# A helical minibinder against ribonuclease VapC

The binder covered a mostly helical surface of ribonuclease VapC from Halobacteria, where a patch of nonpolar side chains lay between acidic and basic residues. Every structure and every effect on binding described here was computed, not measured.

Target sequence: MILDSSYVFDLMDGERTAIDRGRELTDSGEVQWLPTPVVAEVYYGVTHTASEEERRQVQNALLGYPRVDVDEEIARTASRLLADADRDAGENSGVETNDAYIGAVAAILDEPVLTANPGDFETLGVPVGTY

Starting binder, 73 residues: SEKIDEAYDKMIKVLKENENTRGKLLIFPTFFDTVEDNLDKDIDELVDEIAEDYDMDEKVVRELIEIIREALQ

This is the structural model for those sequences.
Amino acid sequence: MILDSSYVFDLMDGERTAIDRGRELTDSGEVQWLPTPVVAEVYYGVTHTASEEERRQVQNALLGYPRVDVDEEIARTASRLLADADRDAGENSGVETNDAYIGAVAAILDEPVLTANPGDFETLGVPVGTY
Amino acid sequence: SEKIDEAYDKMIKVLKENENTRGKLLIFPTFFDTVEDNLDKDIDELVDEIAEDYDMDEKVVRELIEIIREALQ
Repeated sequence: MILDSSYVFDLMDGERTAIDRGRELTDSGEVQWLPTPVVAEVYYGVTHTASEEERRQVQNALLGYPRVDVDEEIARTASRLLADADRDAGENSGVETNDAYIGAVAAILDEPVLTANPGDFETLGVPVGTY
Repeated sequence: SEKIDEAYDKMIKVLKENENTRGKLLIFPTFFDTVEDNLDKDIDELVDEIAEDYDMDEKVVRELIEIIREALQ
């Protein structure tokens, strides 16, 4: 399972459906992958608004999630997914670059994206998980 | 399963009653397994390790561990 930023924020906000879904993934032994573009979005959110203590707590908690770095293969795949989506829409699909990177991680690992916003990943042609 | 669901409800309540809980809630998908893997460890030692690892209040950590250990009886 590839974790999108919306899922991570819903965990941080104590949303029960997000917690239950994460527990189900852990109990089944399913890996909960954290793409580094998601790490960037989470740290932006806590760096801008949070105390130093909260930022450190988030940093420490995120160590429990295995990372996927954006390498050249992921970057080229993200560009292809976004270009194909824009072509299919006939212009701009409206998908953000970070979502294309997350979708590329999902495509390369052959795993769905766990998100509150399935539409953007469906537009990229990437399978989605809900919570 | 019902015991485990009740344990998660209690743990969420414990964390929400304490300030600065956002980072602490991120541990929940894996926290239960961490406690389950350490059932034989002295609770004072486990509390100290987890509180240090996650920069959490020891009283909060102890309460969370006790909730989980009770649910696993």

At the start, the binder's second helix placed L26 among target L11, M12, V58, A61 and L62, while its first helix ran past target R16, I19 and R23. Each design was made from the best one so far, called the baseline, and compared with it.

## L26F

In terms of predicted binding, L26F was a step backward from the baseline. Binder L26 had occupied the nonpolar patch and made a backbone hydrogen bond to target Y65. The phenylalanine variant could not be placed reliably, so it was only an inference that a rigid ring fitted less well than leucine. The starting design remained the baseline.

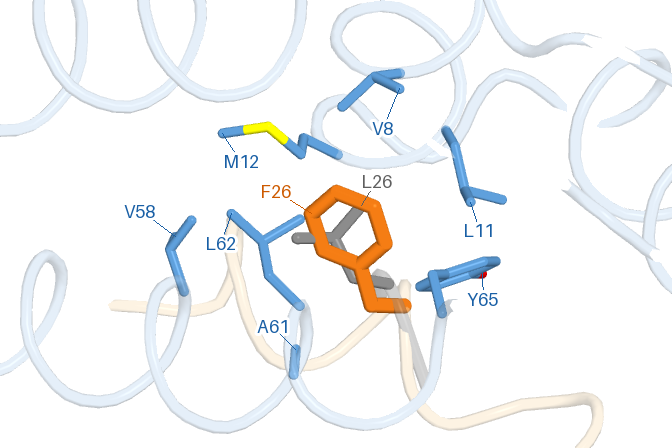
L26F is shown near target L11, M12, V58, A61 and L62, with the old side chain gray, the new one orange and target residues blue. Throughout, dashed lines are the polar contacts of just the one model drawn; only those that persist from model to model count as bonds in the text.

## R22K + L25F + D33H + V61A

This variant's affinity for the target was estimated to be far higher than the baseline's. On binder helix 2, K22 kept arginine's packing and its salt bridge to target D13, but traded the salt bridge to target E54 for a backbone hydrogen bond. Binder F25 reached target D13 and I19 as well as M12 and G14. Binder H33 hydrogen-bonded to target D27, where aspartate had put two negative charges together. Position 61, on helix 4, made no lasting contact in either form.

Elsewhere, binder N20 engaged target E53 and E54, and T21 also reached E54, while binder K24 and P29 gave up some contacts. Broader packing and relief of repulsion were plausible reasons, though no change was isolated. All four were carried forward as the new baseline.

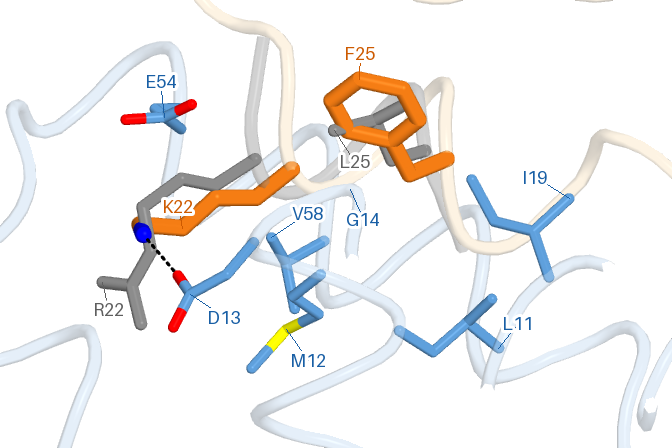
R22K and L25F are shown with target M12, D13, G14, I19 and E54.

## T30K

T30K was predicted to leave the design a weaker binder. Threonine at this helix 2 position had no steady partner, and lysine only grazed target T26 and G64. Target R23 gained binder F32 and E36 as partners but lost its salbridge to binder D5, and binder P29 came off target T26. These mixed shifts gave no clear cause, and T30 stayed.

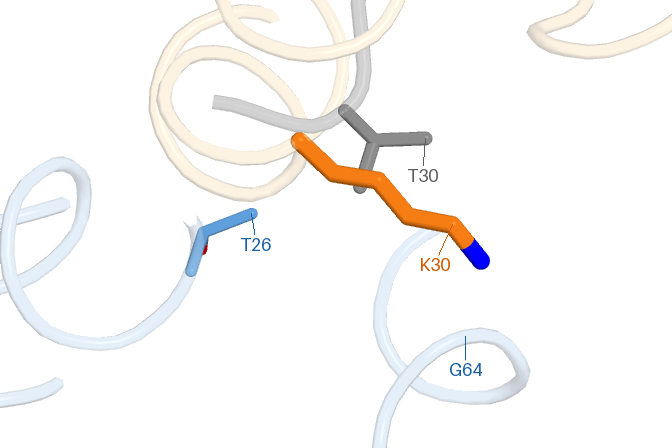
T30K is shown beside target T26 and G64.

## I4E + L26V + I27V + P29A

For modelled binding, this set was a large step backward and was dropped. No dependable arrangement emerged. In the baseline, binder I4 had skimmed target R23, I27 had rested on target A61, and P29 had met target R23 and T26. Shortening L26 and I27 may have thinned the nonpolar contact, but the changes could not be separated.

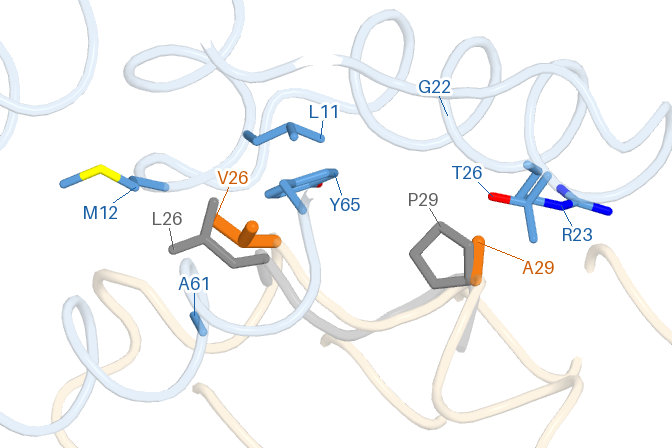
L26V and P29A are shown with target L11, M12, R23, T26 and A61.

## K22N

The K22N variant's affinity was estimated to be far lower than the baseline's. Asparagine still touched target M12, but lost the salt bridge to target D13 and the contacts with E54. Neighbouring binder T21 also lost its backbone hydrogen bond to that glutamate. A short, neutral amide seemed a poor match for this acidic edge, so lysine stayed.

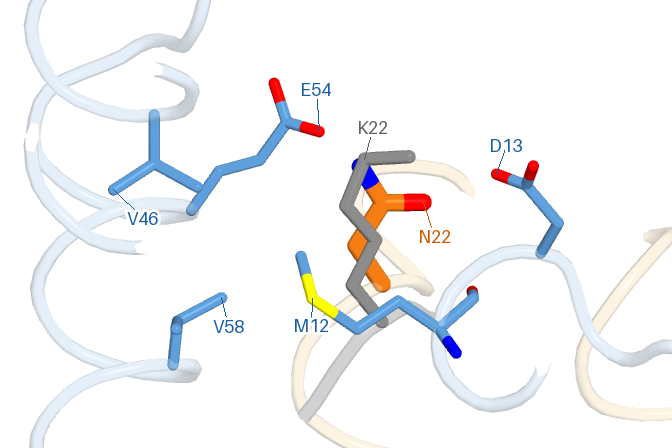
K22N is shown with target M12, D13 and E54.

## L26E

L26E left a much weaker binder in the prediction and was discarded. Leucine's seat in the nonpolar patch gave way to an uncertain placement. A likely reason was the cost of stripping water from a carboxylate to set it among hydrophobic side chains.

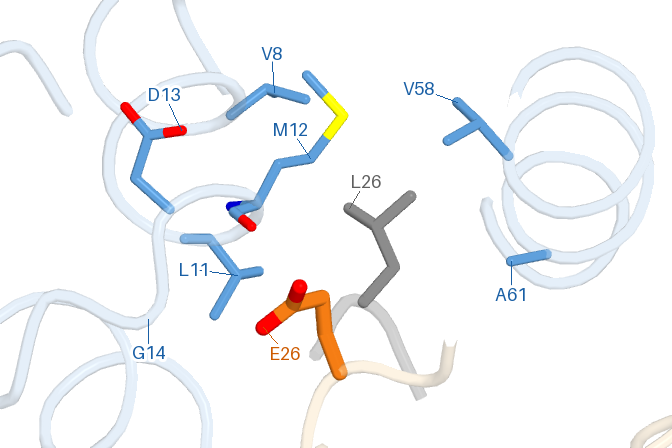
L26E, laid onto the baseline's pose, is shown with target L11, M12, V58 and A61.

## H33Q

In terms of computed binding, H33Q was a major step backward. Binder H33 had hydrogen-bonded to target D27, whereas the variant had no trustworthy bound structure. Glutamine can also donate hydrogen bonds, so that contact alone did not explain the result. Histidine was retained.

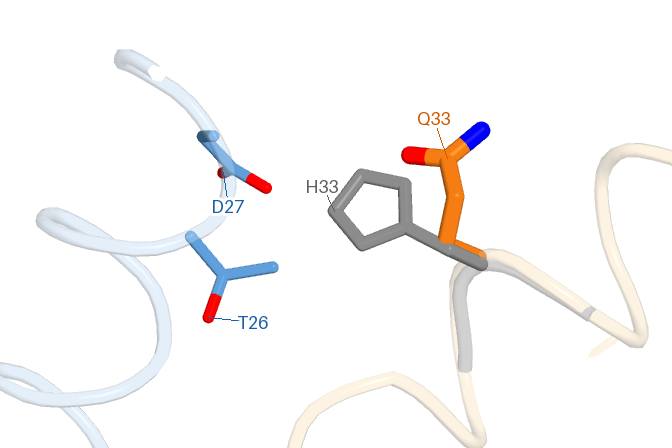
H33Q, overlaid on the baseline's pose, is shown with target T26 and D27.

## D9E + K16Q + K24E + I27R

Estimated affinity for this variant fell far below the baseline's, and its position on the target was unresolved. Binder D9 had paired with target R16, K16 had rested on target G14, and K24 had brushed target Q57. I27R put a charge where isoleucine had met target A61, one possible cause among several. None of the changes was kept.

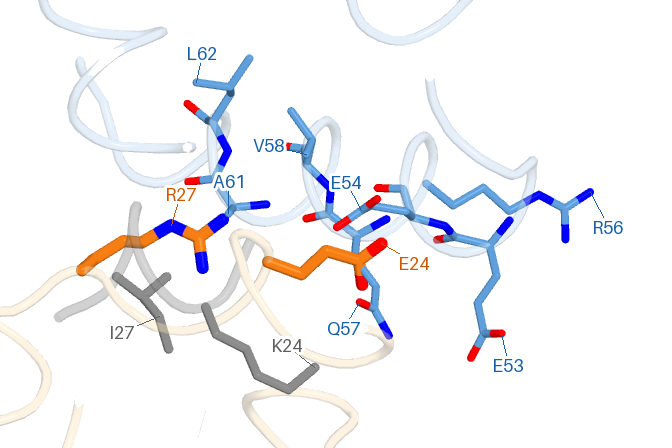
I27R and K24E, laid onto the baseline's pose, are shown with target E54, Q57, V58 and A61.

## K22V

K22V was expected to make the design a far weaker binder. Valine retained only packing against target E54, losing target M12 and the D13 salt bridge. Binder N20 and T21 also let go of the target's E53–E54 stretch. As with asparagine, the result suggested a need for reach and positive charge, and the baseline stood.

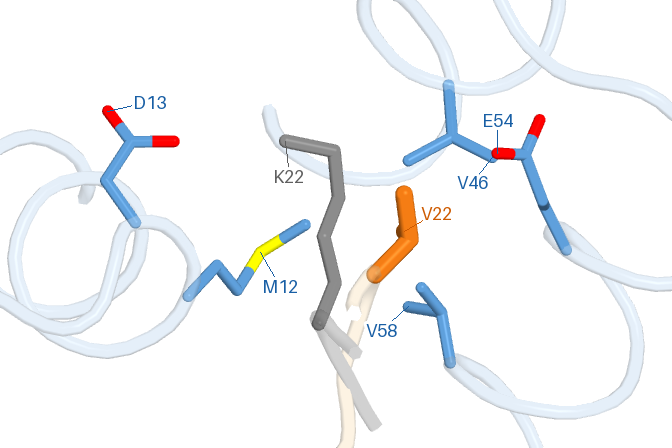
K22V is shown with target M12, D13 and E54.

## F25R

For predicted binding, F25R was a large setback and was rejected. The binder's phenylalanine had covered target M12, D13, G14 and I19. The variant sat differently on the target, with arginine only just reaching target T26 and G64. A flexible, charged side chain probably could not replace the ring's broad nonpolar contact.

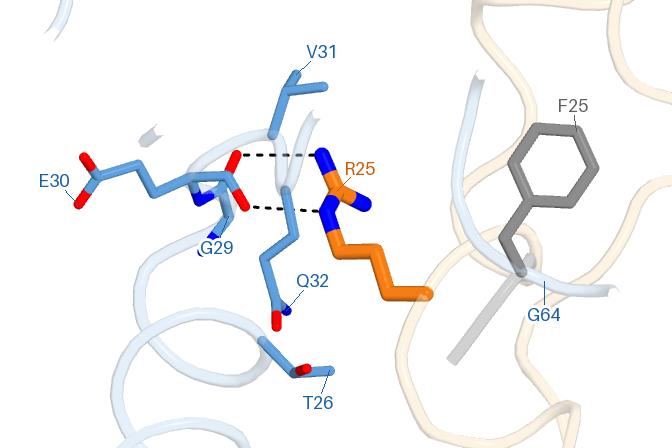
F25R is shown near target T26 and G64, with the old binder laid onto the new pose.

## I4L + K22R + G23S + P29F

This variant's affinity was computed to be much lower than the baseline's, with no reliable complex to inspect. Binder G23 had lain lightly against target Q57, V58 and A61, and P29 against target R23 and T26, so larger residues might have crowded the interface. Arginine at binder position 22 had reached target D13 in the starting design and could not be singled out. The set was dropped.

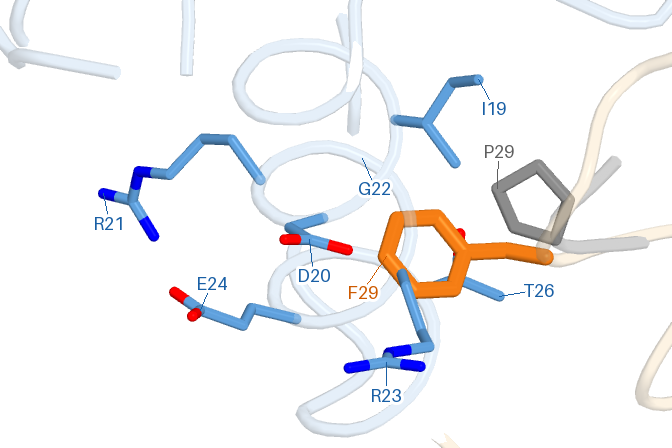
P29F, placed on the baseline's pose, is shown with target G22, R23 and T26.

## Y8F

Y8F left the design a weaker binder, as modelled, and was not kept. Without its hydroxyl, this helix 1 ring still met target I19 and R23 and added R16. Binder F32 gained target R23, but binder D5 lost its salt bridge to that arginine and P29 left target T26. The contacts did not clearly account for the decline.

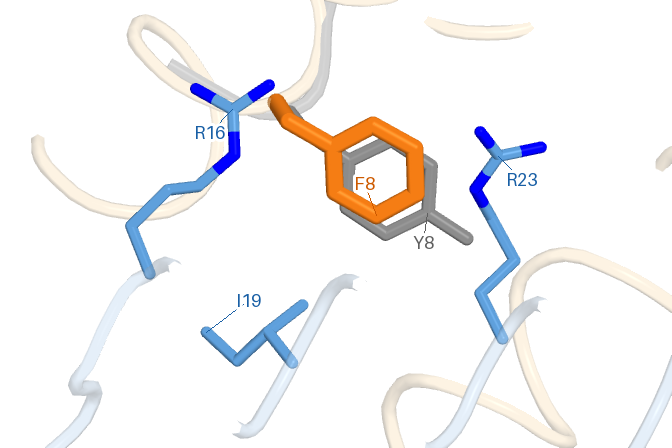
Y8F is shown with target R16, I19 and R23.

## Y8A + K24Y + F25H + T30K

In predicted binding, this combination was a long step backward, and the binder had no well-defined placement. It removed the binder ring that had met target I19 and R23, made position 25 more polar, and altered two positions with little target contact. Only T30K had been tested alone, so the individual shares were unknown. The baseline was unchanged.

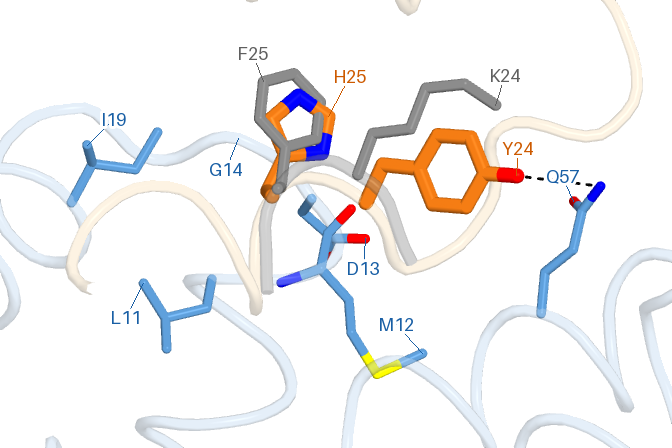
F25H and K24Y are shown with target M12, G14, I19 and Q57.

## D9Q + T21P + L26F + D55E

The estimate of this variant's affinity was far below the baseline's, and no credible bound arrangement appeared. D9Q removed the charge paired with target R16, while proline may have disturbed the binder backbone where T21 bonded to target E54. L26F had already been unfavorable in the starting design, and binder D55 had only grazed target Q57. All four were set aside.

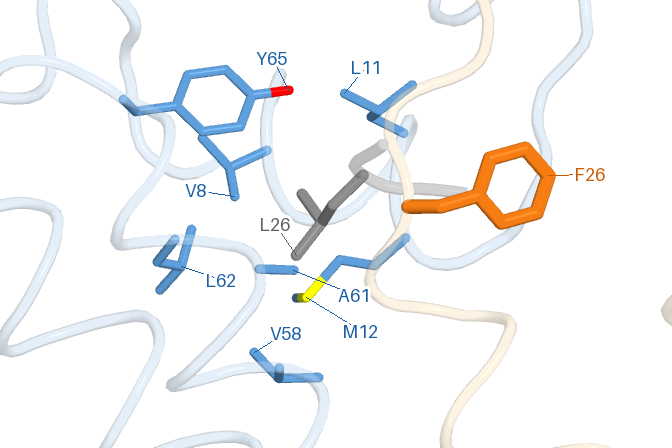
L26F, laid onto the baseline's pose, is shown with target L11, M12, V58, L62 and Y65.

## Y8V

Y8V was predicted to leave the design a far stronger binder, and it became the baseline. The binder's valine rested against target R16, whereas tyrosine had met target I19 and R23. Binder F32 gained target R23, while D5 lost its salt bridge there, P29 left target T26, and E36 approached the like charge of target D27.

A smaller side chain may have let the helices settle better. However, Y8F had produced several of the same shifts with the opposite outcome, so those shifts did not explain the gain.

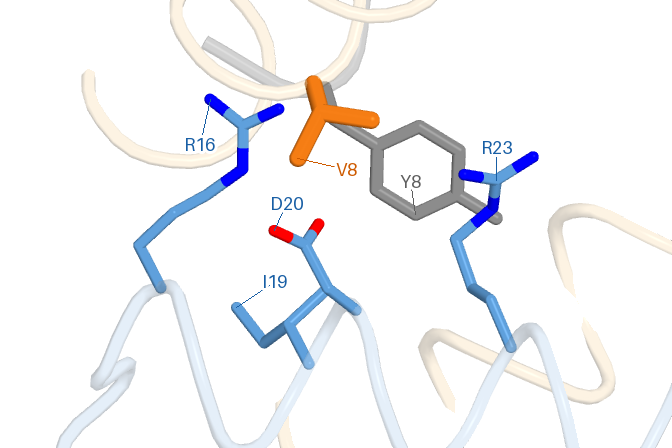
Y8V is shown with target R16, I19, D20 and R23.

## I4T + K22Y + I27M + D55L

In terms of modelled binding, this set was a large step backward from the new baseline. Binder Y22 touched target M12 and E54 but lacked the D13 salt bridge. In the binder's loop, L55 exchanged a salt bridge to target R56 for contacts with target Q57 and N60. Binder T4 and M27 kept their predecessors' partners. The loss of charge at position 22 echoed K22N and K22V, though it was not isolated here. The changes were not kept.

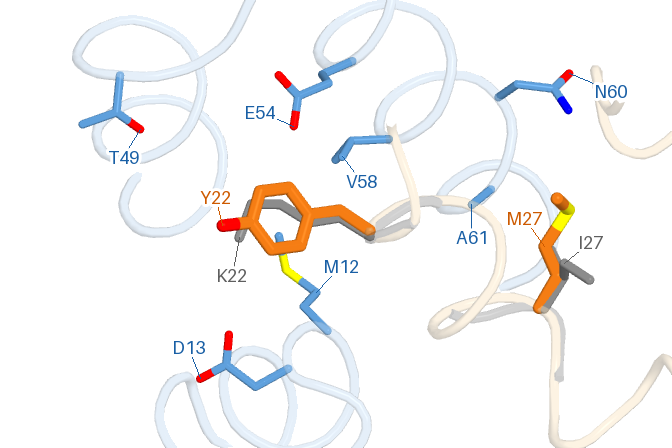
K22Y and I27M are shown with target M12, D13, E54 and A61.

## R22K + L25F + D33H + V61A + Y8V

The best design overall carried these five changes. It was predicted to bind far better than the start, with a confidently modelled interface.

Final binder: SEKIDEAVDKMIKVLKENENTKGKFLIFPTFFHTVEDNLDKDIDELVDEIAEDYDMDEKVARELIEIIREALQ

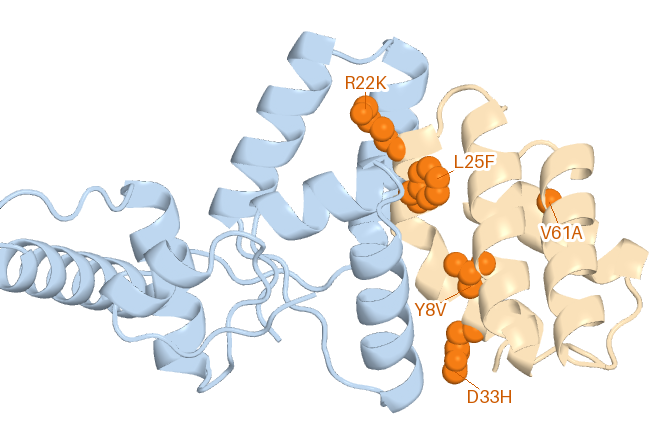
The whole final complex is shown with the target pale blue, the binder pale orange and side chains that differ from the start as orange spheres.

## What the target wanted from a binder

The predictions favored an interface carried by binder helix 2. Leucine at position 26 suited the nonpolar patch around target L11, M12, V58, A61 and L62, with phenylalanine at 25 spanning target M12 to I19. They also favored a long, positive side chain at binder position 22, beside target D13 and E54, and histidine at 33, facing target D27. On helix 1, valine was preferred to either aromatic residue at position 8, while binder D5 and D9 paired with target R16.

The changes to avoid, by these predictions, were a ring or a negative charge at binder position 26, arginine at 25, short neutral residues at 22, lysine at 30 and glutamine at 33.